Target: RNA-binding protein KhpA, from Actinomycetota: MTDAADKVEGLVEFVARSLVDEPDSVTVTSFEEDDGTLVIEVSASGSEVGKLIGRGGRTINAIRSVVRAAAVKREQRILVDVVDPE
Starting nanobody, numbered sequentially from its first residue: QVQLQESGGGLVQTGGSLRLSCKASGRSISDSAMAWSRQAPGKQREFVASISHNGGRTYYSGSVKGRFTVSRDNAKETVYLQMNDLKPEDSAVYYCAAAEEGSGGKYLELYDYWGRGTQVTVSS

This is the structural model for those sequences.
């Protein structure tokens, strides 16, 4: 995991934890795909995940916009995915 | 703006197989996560499967896992759903969807573009 990936992951985690009522339910991890894309996975308990997504995806799309701006120097696609913890 | 068109639906007997295709036009989908959903009469639309932009990650609903396989061919701008061991409860209109950016996983509200659907009918 590169320094830039750690910073972006931390940014996403901070914002996600700030958006929910139970910050400890938020998990953020990241990994790099074979094509060089950085994927940041965000999950929360079922009752909290709606707060991350927002109506019509508005909230998660705002997070994606911030992430995209933060990653400009890397010339790397960074995706933010909402996932189930399983 | 992307337009999505599903094809490959039809009537099939229980235990049979179908392969659905979803062709994209207008804009390339090679940077988009894609999903399949379905809706039977009188029921809510439900998630079936999704696939990341490069095909490296796939997700399935529990009801289809092990029987259905989602795949993509970005050179052809096409997403596929291979459906095996079909059951009457799989009968539905199947819809293809594309996200503007990132994957929505099972959360269908995160997919921005939707096709018109293709009917799958599984007879007993």
């Amino acid at each position: 995991m590169t320094d830039a990936a750690d910073k972006v992951e931390g940014l996403v985690e901070f914002v996600a934890r700030s958006l929910v009522d139970e910050p400890d339910s938020v998990t953020v991890t990241s990994f790099e795909e074979d094509d060089g894309t950085l994927v940041i996975e965000v999950s929360a308990s079922g009752s909290e995940v709606g707060k991350l997504i927002g109506r019509g995806g508005r909230t998660i799309n705002a997070i994606r916009s911030v992430v995209r701006a933060a990653a400009v120097k890397r010339e790397q696609r960074i995706l933010v995915d909402v996932v189930d913890p399983e | 703006q992307v337009q999505l068109q599903e094809s490959g639906g039809g009537l099939v007997q229980t235990g049979g197989s179908l392969r659905l295709s979803c062709k994209a036009s207008g804009r390339s989908i090679s940077d988009s996560a894609m999903a399949w959903s379905r809706q039977a009469p009188g029921k809510q639309r439900e998630f079936v499967a999704s696939i990341s932009h490069n095909g490296g990650r796939t997700y399935y609903s529990g009801s289809v896992k092990g029987r259905f396989t989602v795949s993509r061919d970005n050179a052809k701008e096409t997403v596929y759903l291979q459906m095996n061991d079909l059951k009457p409860e799989d009968s539905a209109v199947y819809y293809c969807a594309a996200a503007e950016e990132g994957s929505g996983g099972k959360y269908l509200e995160l997919y921005d573009y939707w096709g018109r659907g293709t009917q799958v009918t599984v007879s007993s």

No binder described here has been made or tested: the structures are computed, and every effect on binding is a prediction.

### Candidate 1: Tyr107Val

Problem: Tyr107 lies in CDR3 of the binder. The substitution Tyr107Val replaces a large aromatic side chain carrying a hydroxyl with a small nonpolar one. Is it expected to help or hurt?

Solution: It is expected to hurt, so the starting design remains the current lead. Tyr107 rests against the target's Val49, Ile53 and Val82 and hydrogen-bonds to Asp84. The model gives no reliable placement for Val107, so its new contacts cannot be read. Valine is probably too short to cover the nonpolar patch, and it has no polar group to offer Asp84.

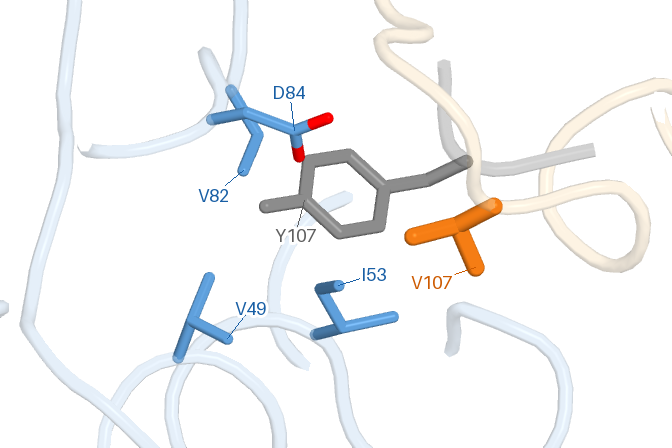
Tyr107Val, with the old side chain in gray, the new one in orange and the target's Val49, Ile53, Val82 and Asp84 in blue. Each close-up shows one of several predicted models, with close polar atoms joined by dashes; the discussion ignores those that don't recur across predictions.

### Candidate 2: Lys106Thr

Problem: Lys106 is one residue earlier in CDR3. What happens when Lys106Thr trades its long, positively charged chain for a short, polar one?

Solution: This substitution is expected to help by a large margin, and it becomes the current lead. Lys106 had a salt bridge to the target's Asp84. Thr106 instead pairs backbone to backbone with Val82, touches Val83, and uses its side chain to hydrogen-bond to the backbone of Asp84. Elsewhere, Arg57 of the binder switches its salt bridge from Glu41 to Glu33. The likely gain is a closer fit along the target's strand, worth more than one charge pair.

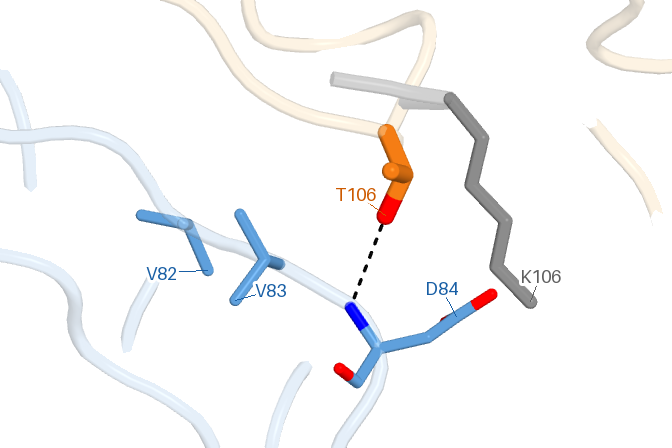
Lys106Thr beside the target's Val82, Val83 and Asp84.

### Candidate 3: Thr106Tyr

Problem: The same CDR3 position now receives a bulky aromatic residue, through Thr106Tyr. Does the extra surface pay?

Solution: It is expected to hurt badly, and Thr106 stays. Thr106 had its backbone pairing with Val82, its contact with Val83 and its hydrogen bond to the backbone of Asp84. The model cannot place Tyr106 with confidence, so there are no new contacts to compare. The ring may simply be too large for this spot.

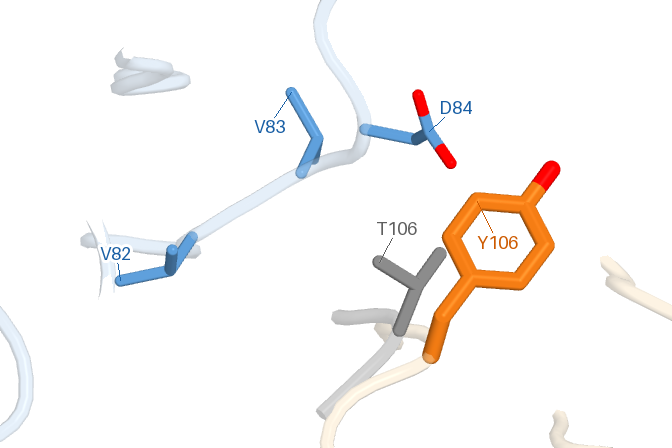
Thr106Tyr beside the target's Val82, Val83 and Asp84.

### Candidate 4: Gly104Val

Problem: Gly104, in the middle of CDR3, has no side chain. What does Gly104Val change by adding a small nonpolar one?

Solution: Little or nothing, by prediction, so the current lead is kept. The backbone of Gly104 hydrogen-bonds to the target's Arg64 and Asp81 and pairs with the backbone of Val82. Val104 keeps the bonds to Asp81 and Val82, loses the one to Arg64, and lays its side chain against Asp81. A nonpolar group gains little from an acidic neighbor, which may be why the addition has no clear effect.

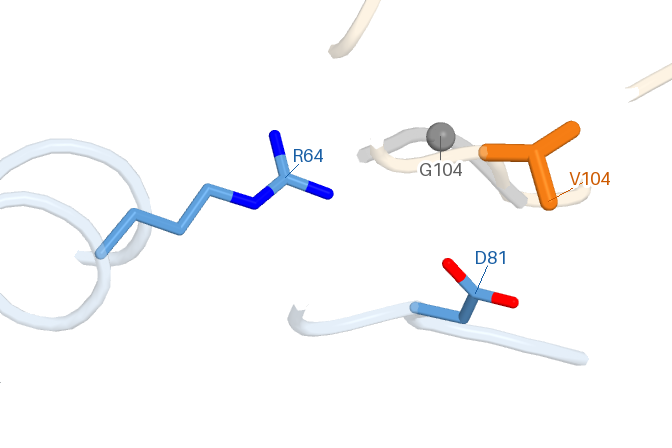
Gly104Val beside the target's Arg64 and Asp81.

### Candidate 5: Leu110Ala

Problem: Leu110 sits near the end of CDR3. Leu110Ala keeps the position nonpolar but removes most of the side chain. How much does that matter?

Solution: A great deal: it is expected to hurt strongly, and Leu110 is retained. Leu110 packs against the target's Val82, while the smaller Ala110 touches Ile53. The whole binder also shifts, and the contacts of His53 with Arg77 disappear. Lost nonpolar bulk is the probable cause, though the shift makes it hard to assign the harm to one contact.

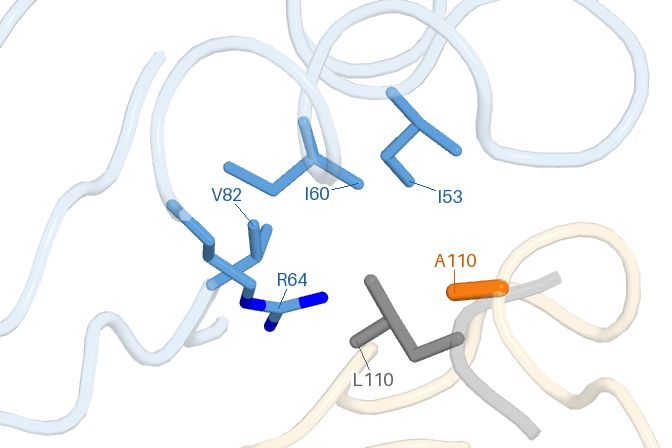
Leu110Ala beside the target's Ile53, Ile60, Arg64 and Val82.

### Candidate 6: Ser103Asn

Problem: Ser103 is in CDR3. Ser103Asn keeps the side chain polar but makes it larger. Does the longer reach help?

Solution: No, it is expected to hurt, and Ser103 stays in the current lead. Ser103 touches the target's Arg64 and hydrogen-bonds to the backbone of Val80. Asn103 keeps both contacts and adds a hydrogen bond to Arg64 and packing on Leu79. Meanwhile the binder's Glu101 loses its salt bridge with Arg64. On balance the contacts do not clearly explain the result.

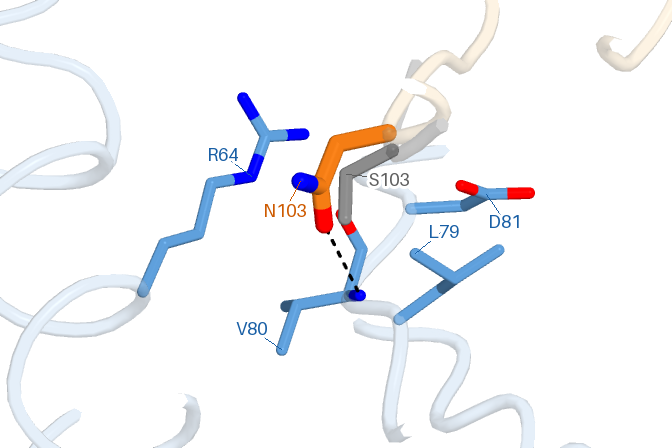
Ser103Asn beside the target's Arg64, Leu79, Val80 and Asp81.

### Candidate 7: Asn54His and Arg57His

Problem: Two CDR2 residues change together, Asn54His and Arg57His. The second gives up a full positive charge. What is the combined effect?

Solution: The pair is expected to help, and both substitutions enter the current lead. His54 keeps the hydrogen bond to the target's Glu33 that Asn54 had. Arg57 had salt bridges to Glu33 and Asp81 and packed on Phe31 and Val39. His57 keeps that packing and hydrogen-bonds to the same two acids. Histidine may suit a site that is part aromatic, part acidic, but this candidate alone cannot say which substitution matters.

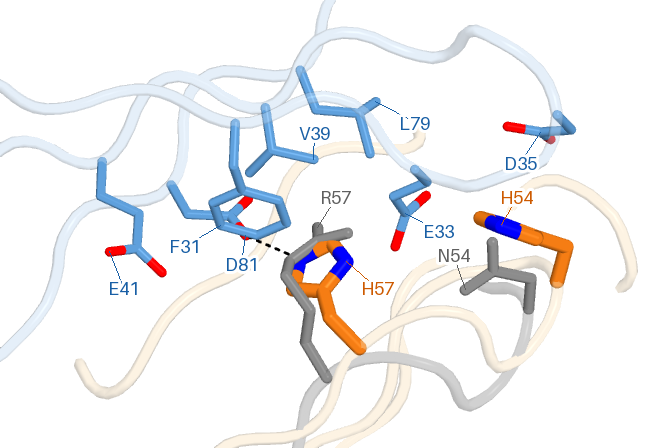
Asn54His and Arg57His near the target's Phe31, Glu33, Asp35, Val39, Glu41, Leu79 and Asp81.

### Candidate 8: His54Leu and Thr106Asn

Problem: This candidate joins a CDR2 substitution, His54Leu, to one in CDR3, Thr106Asn. What do they do together?

Solution: Together they are expected to hurt badly, and neither is kept. His54 hydrogen-bonds to the target's Glu33, whereas Leu54 only packs against Glu33, Asp34 and Asp35. Asn106 still reaches Val83 and the backbone of Asp84 but loses the backbone pairing with Val82. A nonpolar side chain among three acids is a poor chemical match, yet the two effects cannot be separated.

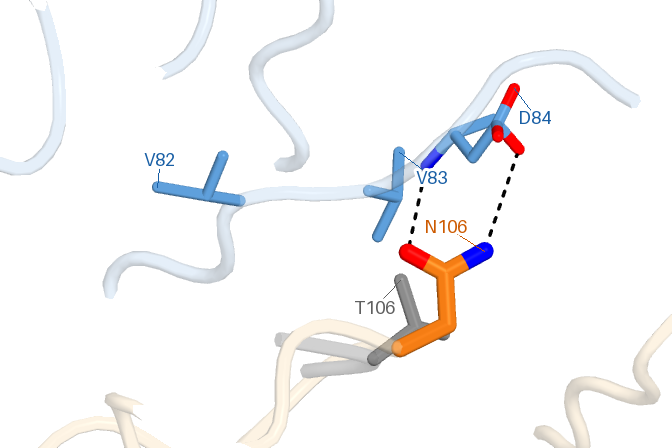
The Thr106Asn half of the candidate, beside the target's Val82, Val83 and Asp84.

### Candidate 9: His54Asn

Problem: His54Asn restores the starting residue at this CDR2 position while His57 remains. Is that a step back?

Solution: No, it is expected to help, and Asn54 joins the current lead. The hydrogen bond from His54 to the target's Glu33 is replaced by one from Asn54 to Asp35, and His53 now packs on Leu79. The lead now differs from the one before candidate 7 only by Arg57His, so that substitution appears favorable without His54. The contacts do not show why asparagine should be better, since one hydrogen bond merely replaces another.

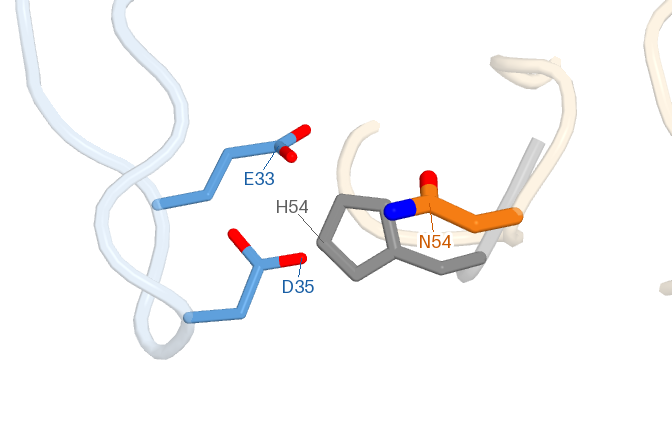
His54Asn beside the target's Glu33 and Asp35.

### Candidate 10: Gly102Pro

Problem: Gly102, in CDR3, is the most flexible kind of residue. Gly102Pro installs the most rigid. What follows?

Solution: The substitution is expected to help, and Pro102 is carried forward. Gly102 makes only marginal contact with the target's Arg77 and Leu79, but Pro102 packs on Leu79. Its neighbor Ser103 gains a backbone hydrogen bond to Arg64 and a side-chain one to Asp81. His53 loses its packing and Asn54 its bond to Asp35. Proline's nonpolar ring probably suits Leu79, and its stiffness may steady the loop.

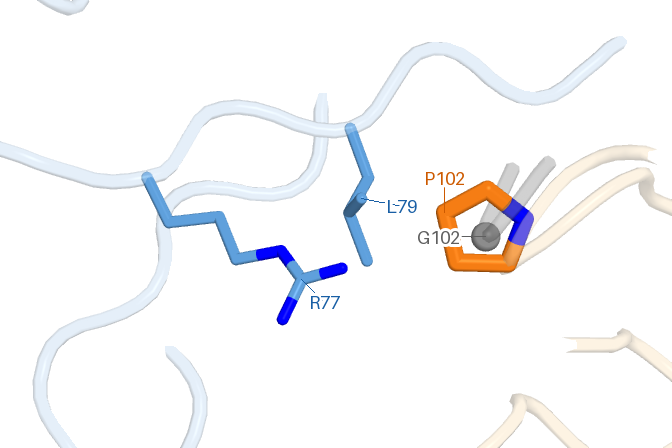
Gly102Pro beside the target's Arg77 and Leu79.

### Candidate 11: Gly104Gln

Problem: Position 104 in CDR3 is tried again, this time with a long polar side chain, Gly104Gln. Does it find useful work?

Solution: No clear change is expected, and Gly104 stays. The backbone bonds from residue 104 to the target's Asp81 and Val82 survive. Gln104 adds a side-chain hydrogen bond to Arg64, while Ser103 loses its own backbone bond to that same arginine. One bond for another plausibly leaves the balance even.

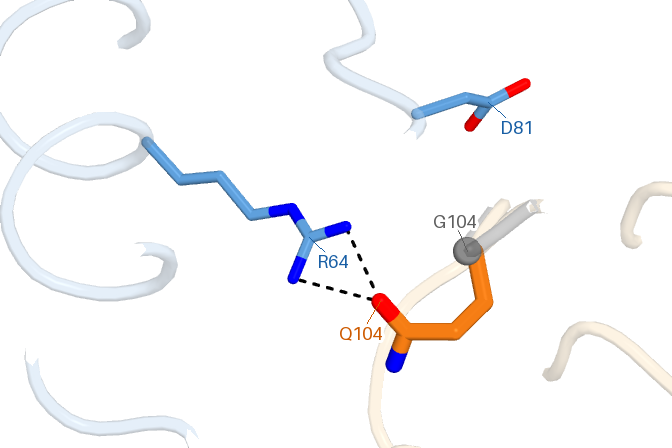
Gly104Gln beside the target's Arg64 and Asp81.

### Candidate 12: Tyr59Phe

Problem: Tyr59 belongs to CDR2. Tyr59Phe removes a single hydroxyl and leaves the ring. Can so small a change matter?

Solution: Yes, it is expected to hurt by a wide margin, so Tyr59 remains. Both residues pack on the target's Glu41, Asp81 and Val83, but only tyrosine hydrogen-bonds to Glu41 and Asp81. Gly104 also loses its backbone pairing with Val82. The likeliest reason is that phenylalanine leaves two acids facing a ring with no polar group to satisfy them.

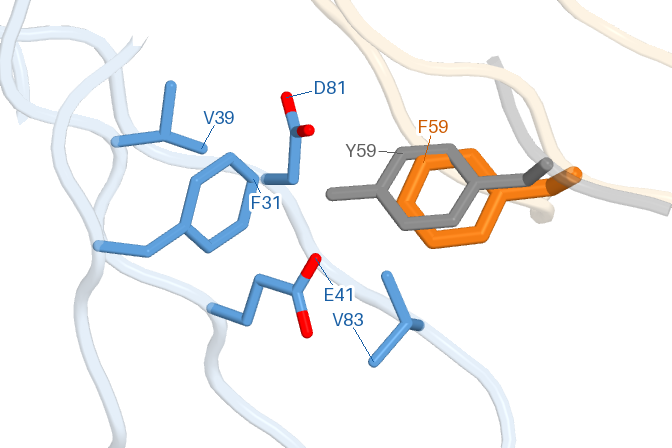
Tyr59Phe near the target's Phe31, Val39, Glu41, Asp81 and Val83.

### Candidate 13: Tyr107Lys

Problem: Back at position 107 in CDR3, Tyr107Lys replaces the aromatic ring with a long, positively charged chain. Which way does it go?

Solution: Neither way clearly: binding is predicted to be about the same, and Tyr107 is kept. Tyr107 packs on the target's Val49, Ile53, Val82, Val83 and Asp84 and hydrogen-bonds to Asp84. Lys107 still covers Val49, Ile53 and Val82 and forms a salt bridge with Asp84. The new charge pair probably offsets the lost aromatic surface.

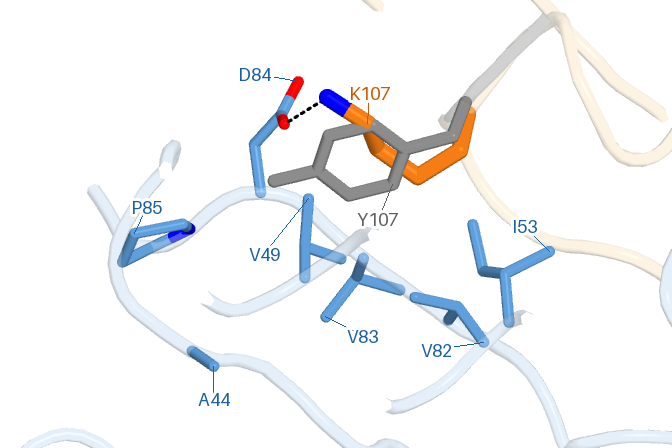
Tyr107Lys near the target's Ala44, Val49, Ile53, Val82, Val83, Asp84 and Pro85.

### Candidate 14: His57Arg

Problem: His57Arg returns the starting residue to CDR2, now with Pro102 present. Does the full charge do better this time?

Solution: It is expected to hurt strongly, and His57 stays. Both side chains pack on the target's Phe31 and Val39. Arg57 turns the hydrogen bonds to Glu33 and Asp81 into salt bridges, which looks like a gain on paper. Ser103, however, loses its packing on Leu79 and its bond to Asp81, though it picks up others. The contacts at position 57 do not account for so large a loss.

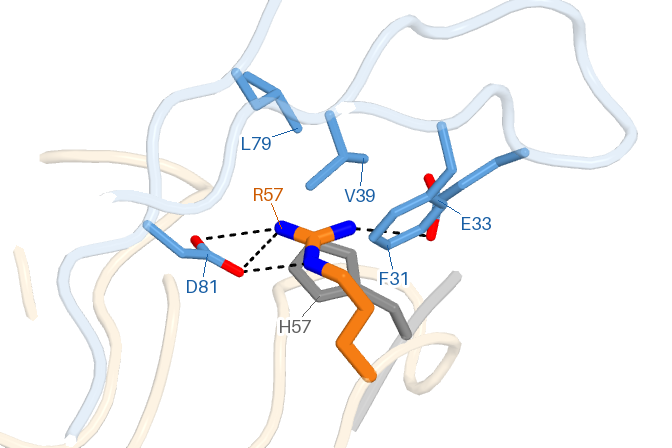
His57Arg near the target's Phe31, Glu33, Val39, Leu79 and Asp81.

### Candidate 15: His53Phe

Problem: His53 is in CDR2. His53Phe exchanges one aromatic ring for a less polar one. Is there a benefit?

Solution: None is evident; the prediction is a tie, and His53 is retained. His53 makes only glancing contact with the target's Arg77, while Phe53 packs on it. This is a modest addition, perhaps at the margin of the interface, where extra ring surface counts for little.

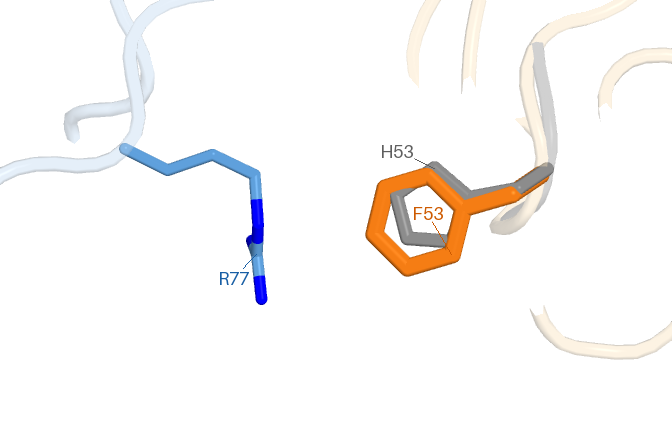
His53Phe beside the target's Arg77.

### Candidate 16: Tyr107Trp

Problem: Tyr107Trp puts the largest aromatic side chain at this CDR3 position. Is bigger better?

Solution: Not noticeably: no real change is expected, and Tyr107 holds its place. Trp107 packs on the same target residues, Val49, Ile53, Val82, Val83 and Asp84. The hydrogen bond to Asp84 gives way to one to the backbone of Val83. With similar coverage and one polar contact either way, an even result is reasonable.

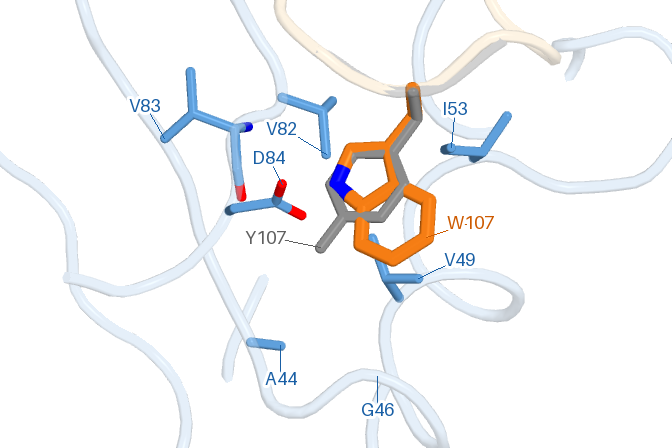
Tyr107Trp near the target's Ala44, Gly46, Val49, Ile53, Val82, Val83 and Asp84.

### Candidate 17: Gly104Glu

Problem: Gly104Glu places a negative charge in the middle of CDR3. Does it help?

Solution: It is expected to make no clear difference, so Gly104 stays. Glu104 forms a salt bridge with the target's Arg64 and keeps the backbone bond to Asp81. It loses the backbone pairing with Val82, and Thr106 no longer touches Val83. The attraction to arginine is probably paid for by those losses.

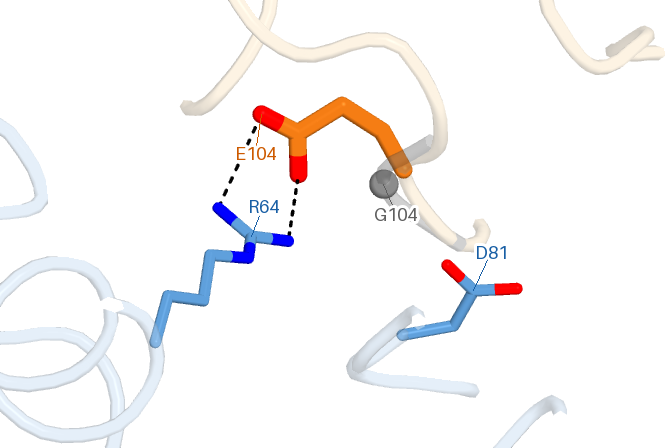
Gly104Glu beside the target's Arg64 and Asp81.

### Candidate 18: Ser103Lys

Problem: Ser103Lys exchanges a small polar CDR3 residue for a long, positively charged one. What is the effect?

Solution: It is expected to hurt, and Ser103 is kept. Ser103 bonds to the target's Arg64 and Asp81 and packs on Leu79; Lys103 only packs on Ile60. The binder's Glu101 loses its salt bridge with Arg68, and Pro102 leaves Leu79. A positive charge is likely unwelcome near two arginines.

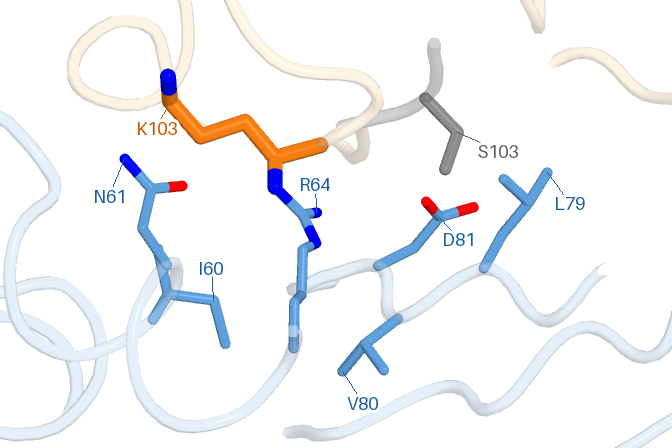
Ser103Lys near the target's Ile60, Asn61, Arg64, Leu79, Val80 and Asp81.

### Candidate 19: Thr106Glu

Problem: Thr106Glu brings a longer, negatively charged side chain to CDR3. Can it replace threonine?

Solution: It is predicted to do about as well, not better, so Thr106 remains. Glu106 keeps the backbone pairing with the target's Val82, the contact with Val83 and the hydrogen bond to the backbone of Asp84, and it also packs on Asp84. Keeping all the old contacts plausibly explains the tie.

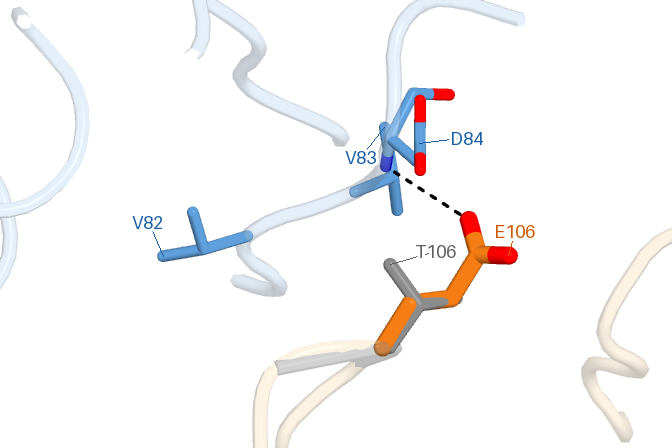
Thr106Glu beside the target's Val82, Val83 and Asp84.

### The best design

The best predicted design carries Arg57His, Gly102Pro and Lys106Thr, and is expected to bind far better than the starting nanobody: QVQLQESGGGLVQTGGSLRLSCKASGRSISDSAMAWSRQAPGKQREFVASISHNGGHTYYSGSVKGRFTVSRDNAKETVYLQMNDLKPEDSAVYYCAAAEEPSGGTYLELYDYWGRGTQVTVSS

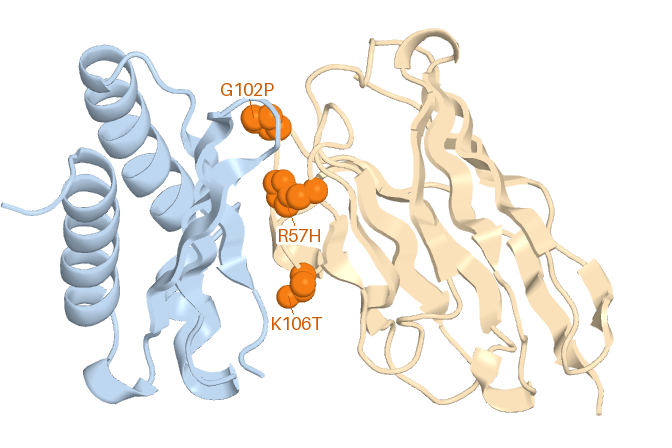
The whole final complex, with the target in pale blue, the binder in pale orange and the side chains that differ from the start as orange spheres.

### What this target wants from a binder

The predictions favor a CDR3 that lies along the target's strand from Leu79 to Val83 and reaches its helices, with CDR2 covering the acidic residues beside it.

In CDR2, position 59 wants tyrosine: the ring alone is not enough without its hydroxyl. Position 57 favors histidine over arginine, although the contacts do not say why. Position 54 favors asparagine over histidine; leucine was seen only alongside another substitution, so its harm is uncertain. Position 53 accepts histidine or phenylalanine.

In CDR3, position 110 needs the nonpolar bulk of leucine. Position 107 needs a side chain long enough to cover Val49, Ile53 and Val82 while making a polar contact; tyrosine, tryptophan and lysine all serve, while valine does not. Position 106 favors threonine or glutamate, which keep the backbone pairing with Val82, over lysine or tyrosine. Position 104 tolerates much, since its work is done mainly by the backbone. Position 103 favors a small serine over asparagine or lysine, and position 102 favors proline over glycine. Glu101 meets the target's arginines, but it was never varied, so its importance is untested.

The things to avoid are trimming Leu110, stripping the hydroxyl from Tyr59, and putting a positive charge at position 103. A new salt bridge is no guarantee of gain: those formed by Arg57 and Glu104 brought no predicted improvement.